Engineer: The target is a bacterial DUF3892 domain-containing protein, possibly just one domain of it, and the binder is a nanobody. How does the starting design sit?

Target: MAKIQKISLPNGETVEAEDIEITQTSEHWNQYLLEDGSLIKVKLVASKIVRVLDRYDHAGNPIYLVNSSNVIAVDSPDHLKRK

Starting nanobody: QVQLVESGGGLVQAGDSLRLSCAASGRTSSIETMAWFRQAPGKEREFVAAIKWSSGTTYYADSVRGRFTISKDNAKNTVNLRMNSLKSEDTAIYYCAATNDNNFYVNIDDDEWDYWGQGTQVTVSS

Predicted starting complex, target first:
């Protein structure tokens, strides 16, 4: 039996939710070339997804809460690096 | 590992205010969320309020919203609970709790918290 979690949200609402395992991912680096010559790469990574019980959007899809973060990689020209 | 020490409990009258403090020591870098729970006689321990250390975002149980305020002091690794307009139903042992959970939300089940203080008694009389 999957564990049901009681969750307090920043908007003050309390909901019950179930962890849903991520079984497959497709993640891509967004790349940003800055005017100083540095290349910044950013990738959004979801770390946890929970399904809110008995809550649906207008289209009838379940409501999910996604915890995510950005992963950042930096490639700078040598003249900008710490000596 | 992490030790949590509550202080500030006591006997007050209905309508009074009281301030609780929780000092964290040890490996405090492993703490992201701190909270207050309470347990009244004959009842299960229930969530009161929480604060995210990094963002400062606060969370409150419906029964205390508008009356209690949770805050943090980064320099002292402490979390405070200011309790205003106290009622007899606020009588309980208040526990400080902490976890390393970095979700944008807070799990309010008491079995999801890693560290607990010993508790401080708050008694509200009429």
């Amino acid at each position: 039996m999957a564990k049901i979690q009681k969750i307090s949200l920043p908007n003050g609402e309390t909901v019950e939710a179930e962890d849903i395992e991520i079984t497959q991912t497709s993640e891509h680096w967004n790349q940003y070339l800055l005017e100083d010559g540095s290349l910044i790469k950013v990738k959004l990574v979801a770390s946890k997804i929970v399904r809110v019980l008995d809550r649906y959007d207008h289209a009838g899809n379940p409501i999910y809460l996604v915890n995510s973060s950005n992963v950042i990689a930096v490639d700078s020209p040598d003249h900008l690096k710490r000596k | 590992q992490v030790q949590l020490v509550e202080s500030g409990g006591g006997l007050v009258q209905a309508g009074d205010s009281l301030r609780l403090s929780c000092a964290a020591s040890g490996r405090t870098s492993s703490i992201e969320t701190m909270a207050w729970f309470r347990q009244a006689p004959g009842k299960e321990r229930e969530f009161v309020a929480a604060i995210k250390w990094s963002s400062g975002t606060t969370y409150y149980a419906d029964s205390v919203r508008g009356r209690f305020t949770i805050s943090k002091d980064n320099a002292k690794n402490t979390v405070n609970l200011r309790m205003n307009s106290l009622k007899s139903e606020d009588t309980a042992i208040y526990y400080c709790a902490a976890t390393n959970d970095n979700n944008f939300y807070v799990n309010i089940d008491d079995d999801e918290w890693d560290y607990w203080g010993q508790g401080t008694q708050v008694t509200v009389s009429s």

Analyst: Every structure and outcome here is a computational prediction, with no measurement behind it. Numbering is sequential along each chain, not by an antibody scheme.

The binder's CDR3 runs along a target strand, with V106 and I108 making backbone hydrogen bonds to the target's S8 and K6. Binder D109 also bonds to the K6 backbone, while D111 and E112 form salt bridges with target K3. Earlier in the loop, N103 and the backbone of F104 hydrogen-bond to target N67, the F104 ring rests on target P10 and L65, and Y105 meets target I7. Binder Y59 in CDR2 covers the target's S8, L9 and P10, and framework R65 bonds to the backbone of target G12.

Engineer: What happens with Y59H/N107D in the binder?

Analyst: It is predicted to bind worse, so the starting design remains the current lead. Y59 lies across the target's S8 to P10, while N107 only grazes target Q5 and K6. The variant has no reliable placement to inspect. Histidine offers a smaller, more polar ring, and aspartate adds a charge beside the paired backbones; either could be the cost.

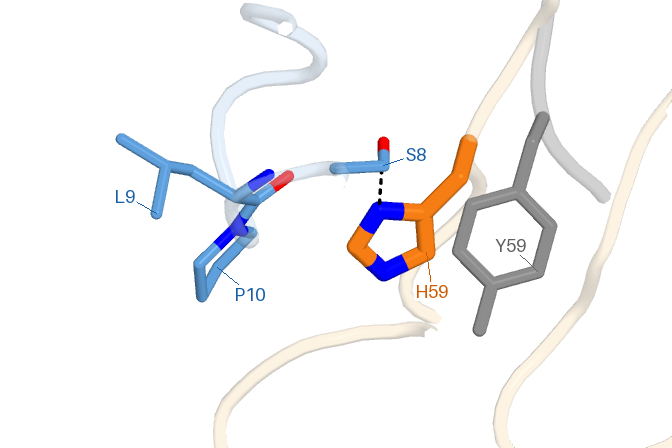
Y59H beside target S8, L9 and P10, with the old side chain gray, the new one orange and target residues blue. In every panel, a dashed line is a polar contact in that particular model; the discussion ignores those that don't recur across predictions.

Engineer: How does F104L/Y105R fare?

Analyst: This trial ranks worse. It removes the CDR3 rings that meet target P10, L65 and I7, and its new contacts are uncertain. Leucine has less surface than phenylalanine, and arginine brings a charge to a largely nonpolar patch, so both may contribute.

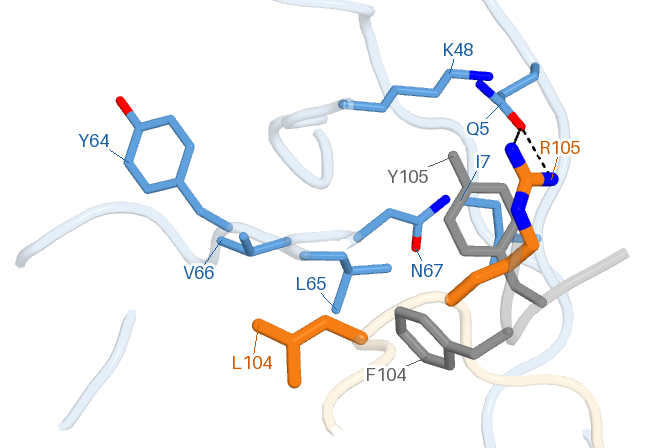
F104L/Y105R with target residues including I7, K48, L65 and N67.

Engineer: And Y59F/N107V?

Analyst: The modelled interaction gets stronger, and this becomes the current lead. F59 covers target S8, L9 and P10 as tyrosine does, so the hydroxyl seems dispensable. V107 settles against target Q5, which asparagine only brushes. Valine also favors an extended backbone, which may suit a position between the strand-pairing residues 106 and 108. The credit belongs to the pair.

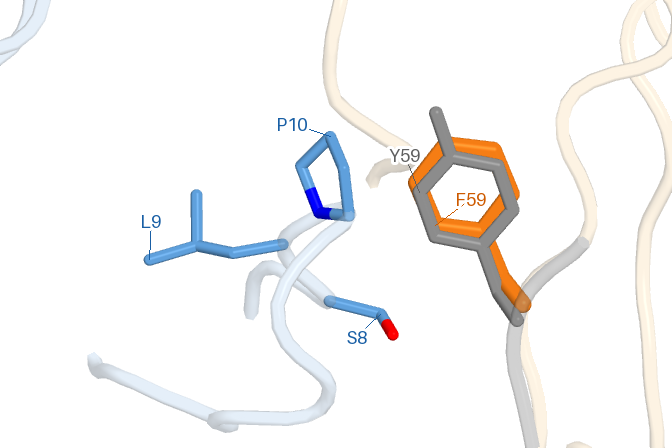
Y59F next to target S8, L9 and P10.

Engineer: With those carried forward, what does N103I/F104L do?

Analyst: It weakens the modelled interaction. In the current lead, N103 hydrogen-bonds to target N67, and F104 touches target P10, L65 and N67. Isoleucine cannot make that side-chain bond, and leucine gives up the flat ring. These are plausible losses, though the variant's position is uncertain.

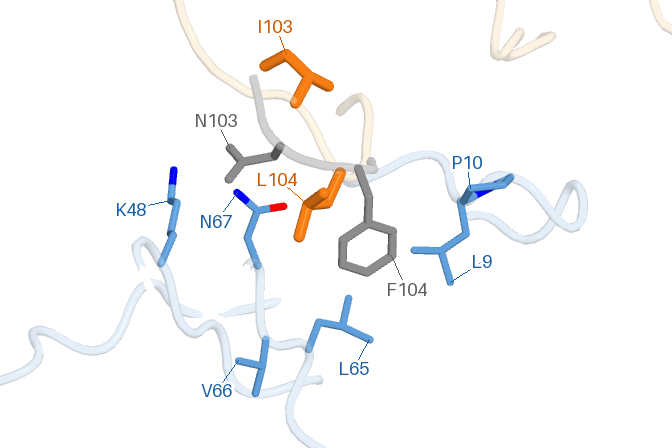
F104L/N103I laid onto the earlier design's pose, near target P10, K48, L65 and N67.

Engineer: What about F104W/D109I?

Analyst: That ranks far worse. Tryptophan enlarges the ring facing target P10 and L65, while isoleucine replaces an aspartate that bonds to the backbone of target K6. Losing that polar partner could be expensive, but no trustworthy arrangement emerges, and this trial cannot separate the replacements.

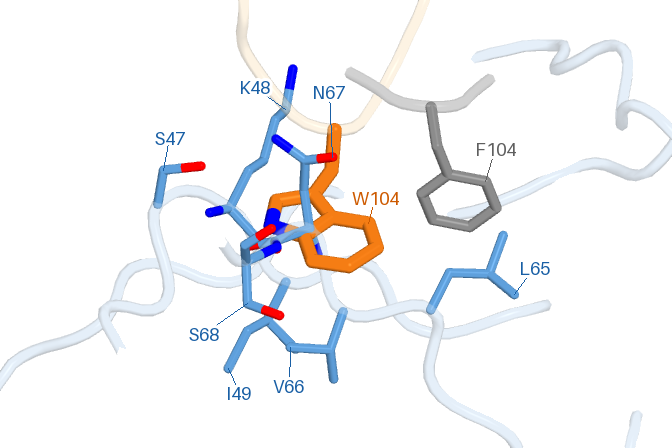
F104W laid onto the earlier design's pose, with target residues including K48, L65, V66 and N67.

Engineer: Suppose the replacements are N102R/D109E.

Analyst: Predicted binding is worse. R102, like the asparagine, hardly reaches target N67. E109 keeps the bond to the target's K6 backbone but leans on Q5 instead of K6, and binder E112 gains a hydrogen bond to Q5. The contacts give no clear reason for the decline.

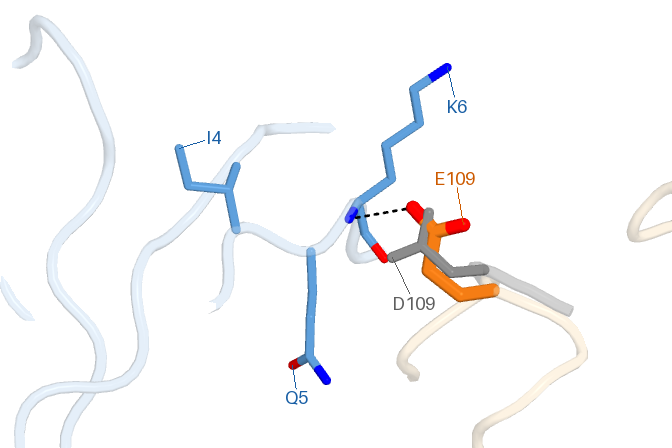
D109E alongside target I4, Q5 and K6.

Engineer: How about D109Y/D111Q?

Analyst: The modelled interaction gets much weaker, with no dependable picture of the complex. D109 bonds to the target's K6 backbone and D111 pairs with K3. Tyrosine is much bulkier, and neutral glutamine cannot form a salt bridge. Removing negative charge beside these lysines is a likely cause.

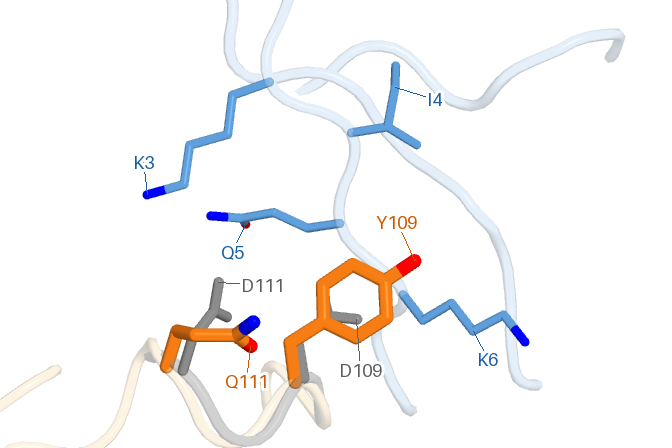
D109Y/D111Q with target K3, I4, Q5 and K6.

Engineer: Where does F59L/V107I land?

Analyst: It ranks far worse than the current lead, and the binder cannot be placed with confidence. Both replacements stay hydrophobic, so shape may be the issue. Leucine may cover target S8 to P10 less well than a ring, and isoleucine adds bulk where valine meets target Q5.

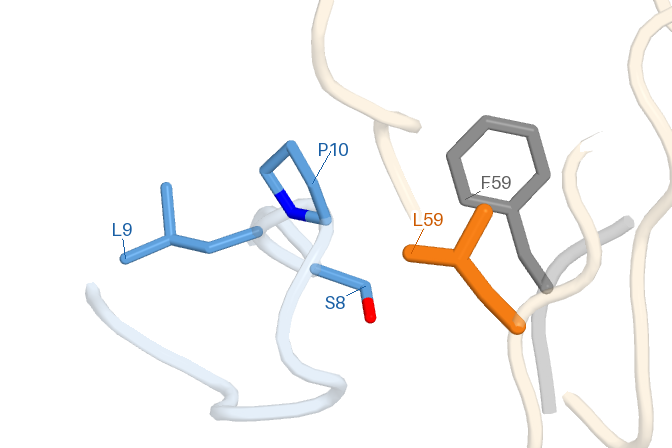
F59L facing target S8, L9 and P10.

Engineer: What comes of F104M/E112D?

Analyst: The pair is predicted to bind far worse. Flexible methionine replaces the rigid ring against target P10, L65 and N67. Aspartate keeps the charge of E112 but shortens its reach toward target K3. Either might loosen the fit, though the new contacts are unresolved.

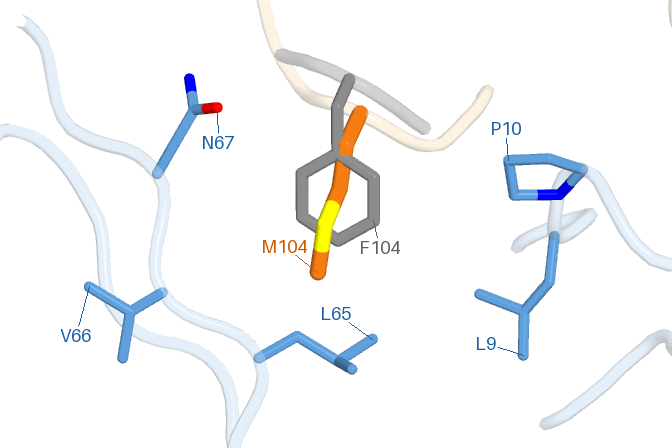
F104M among target L9, P10, L65, V66 and N67.

Engineer: And D109W/E112L?

Analyst: This ranks far worse, without a convincing docked arrangement. The acids that engage the target's K6 backbone and K3 side chain give way to hydrophobic residues. Together with the other replacements at 109, it suggests that this end of CDR3 needs polar complementarity more than bulk.

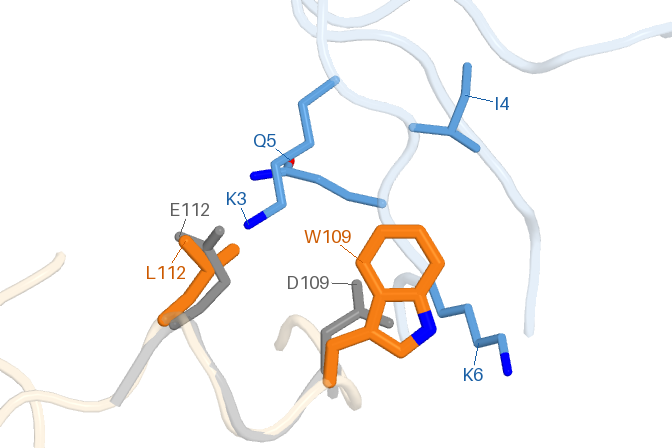
D109W/E112L laid onto the earlier design's pose, beside target K3, I4, Q5 and K6.

Engineer: What is the prediction for T57H/Y105N?

Analyst: A much weaker interaction. T57 in CDR2 only skims target P10, whereas Y105 in the current lead lies against target I7, V50 and L65. Small, polar asparagine would probably leave that hydrophobic patch poorly covered. The variant's placement is unclear, and histidine may share the blame.

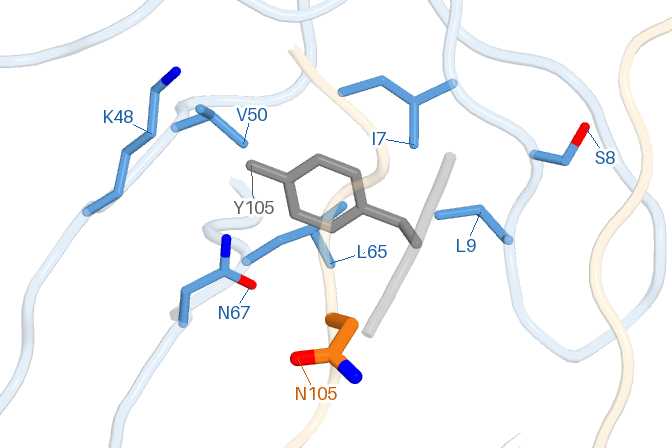
Y105N with target residues including I7, V50 and L65.

Engineer: How does Y105W/V106I compare?

Analyst: It is predicted to bind better and takes over as the current lead. W105 keeps target I7, V50 and L65 and extends to K48, V66 and N67. I106 preserves the backbone bond with target S8 and now nestles against that residue too. Binder R65 loses its packing against target G12. Broader coverage by the larger ring is an appealing explanation, but isoleucine may help as well.

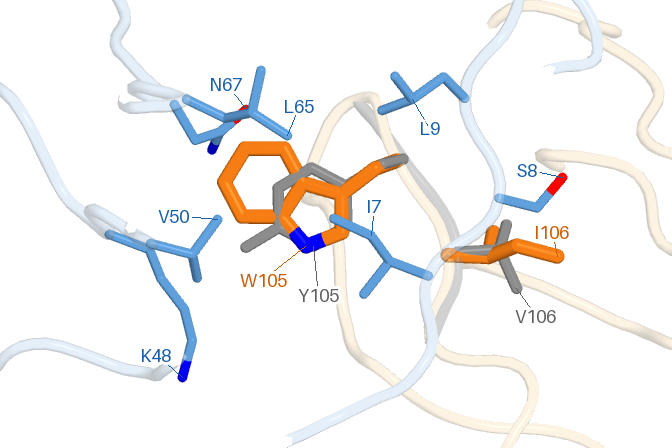
Y105W/V106I near target I7, S8, K48, V50, L65 and N67.

Engineer: On that background, what does N103E/F104W give?

Analyst: The modelled interaction strengthens, so both replacements join the current lead. E103 stays against target K48 and N67, though without asparagine's hydrogen bond to N67. W104 retains the phenylalanine's contacts, reaches target L9 and adds a hydrogen bond to the V66 backbone, something its ring NH makes possible. Binder R65 rests against target G12 again.

F104W also appears in the much weaker F104W/D109I. That points toward D109I as the problem there, although the backgrounds differ.

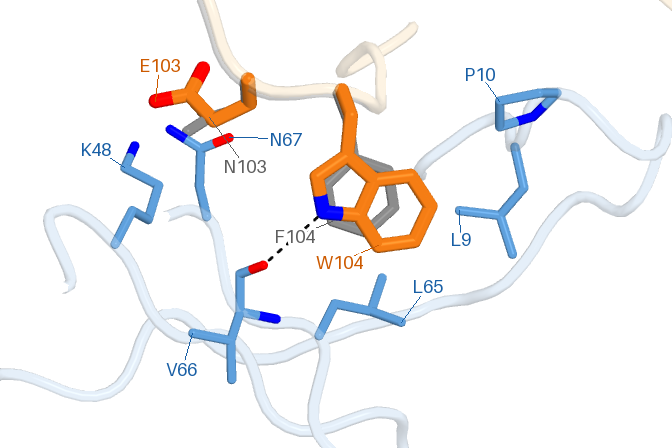
N103E/F104W with target L9, P10, K48, L65, V66 and N67.

Engineer: What does T57I/N102D change?

Analyst: It ranks about the same, and the current lead stays. I57 touches target P10, as T57 does by now. D102 forms a hydrogen bond to target N67, which asparagine scarcely contacts. That bond may merely replace bonds to water, leaving little net gain.

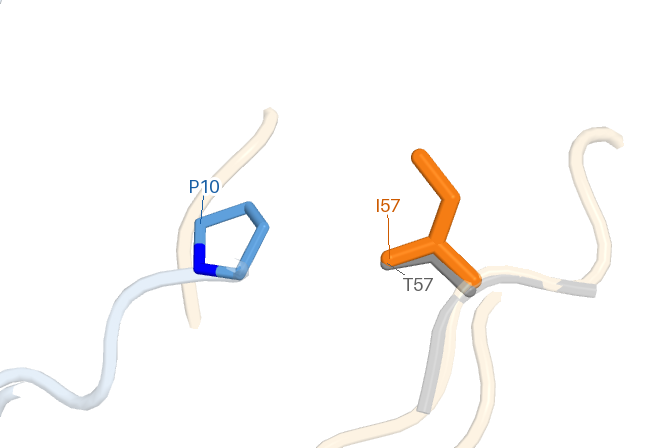
T57I beside target P10.

Engineer: What about W105Y/V107A?

Analyst: Predicted binding is far worse, and the geometry becomes uncertain. Tyrosine shrinks the ring spanning the target's I7, V50, L65 and their neighbors, while alanine trims the side chain meeting target Q5. Earlier designs accommodate Y105, so the large drop may also reflect losing valine's contact and strand preference.

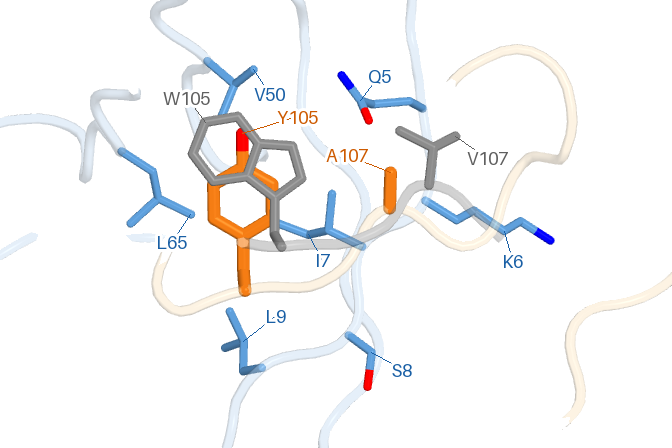
W105Y/V107A with target residues including Q5, I7, V50 and L65.

Engineer: And E103D/V107I?

Analyst: It ranks worse. Where E103 simply rests against target K48 and N67, D103 forms a salt bridge with K48 and a hydrogen bond to N67. I107 meets target Q5 as valine does. These contacts do not explain the loss, a reminder that extra polar bonds need not improve a design.

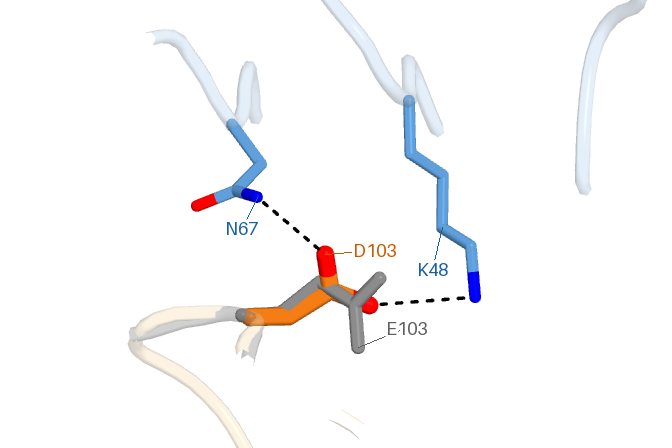
E103D between target K48 and N67.

Engineer: Which design is best overall?

Analyst: The one carrying Y59F/N103E/F104W/Y105W/V106I/N107V. It ranks far better than the start, and confidence in its predicted interface is moderate.

Final nanobody: QVQLVESGGGLVQAGDSLRLSCAASGRTSSIETMAWFRQAPGKEREFVAAIKWSSGTTFYADSVRGRFTISKDNAKNTVNLRMNSLKSEDTAIYYCAATNDNEWWIVIDDDEWDYWGQGTQVTVSS

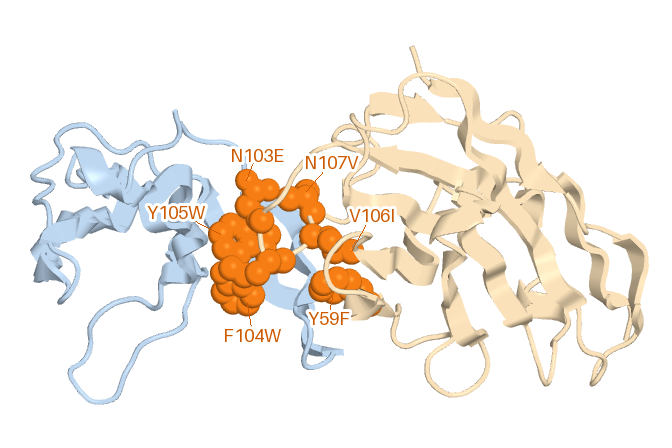
The final complex, with the target pale blue, the binder pale orange and side chains that differ from the start as orange spheres.

Engineer: So what does this target want from a binder?

Analyst: The predictions favor a CDR3 that pairs with the target's K6 and S8 backbone through binder positions 108 and 106, with isoleucine at both and valine between them. They favor large aromatics at 104 and 105, where tryptophans cover the target's I7, L9, P10, V50 and L65, and phenylalanine at 59 over target S8 to P10. Binder D109, D111 and E112 supply acids for the target's K3 and K6 region, and E103 sits by target K48 and N67. Positions 57 and 102 look less decisive.

Because every trial changes a pair, individual preferences remain inferences. The pattern argues against giving up the rings at 59, 104 or 105, replacing the acids with neutral or hydrophobic residues, or moving away from valine at 107.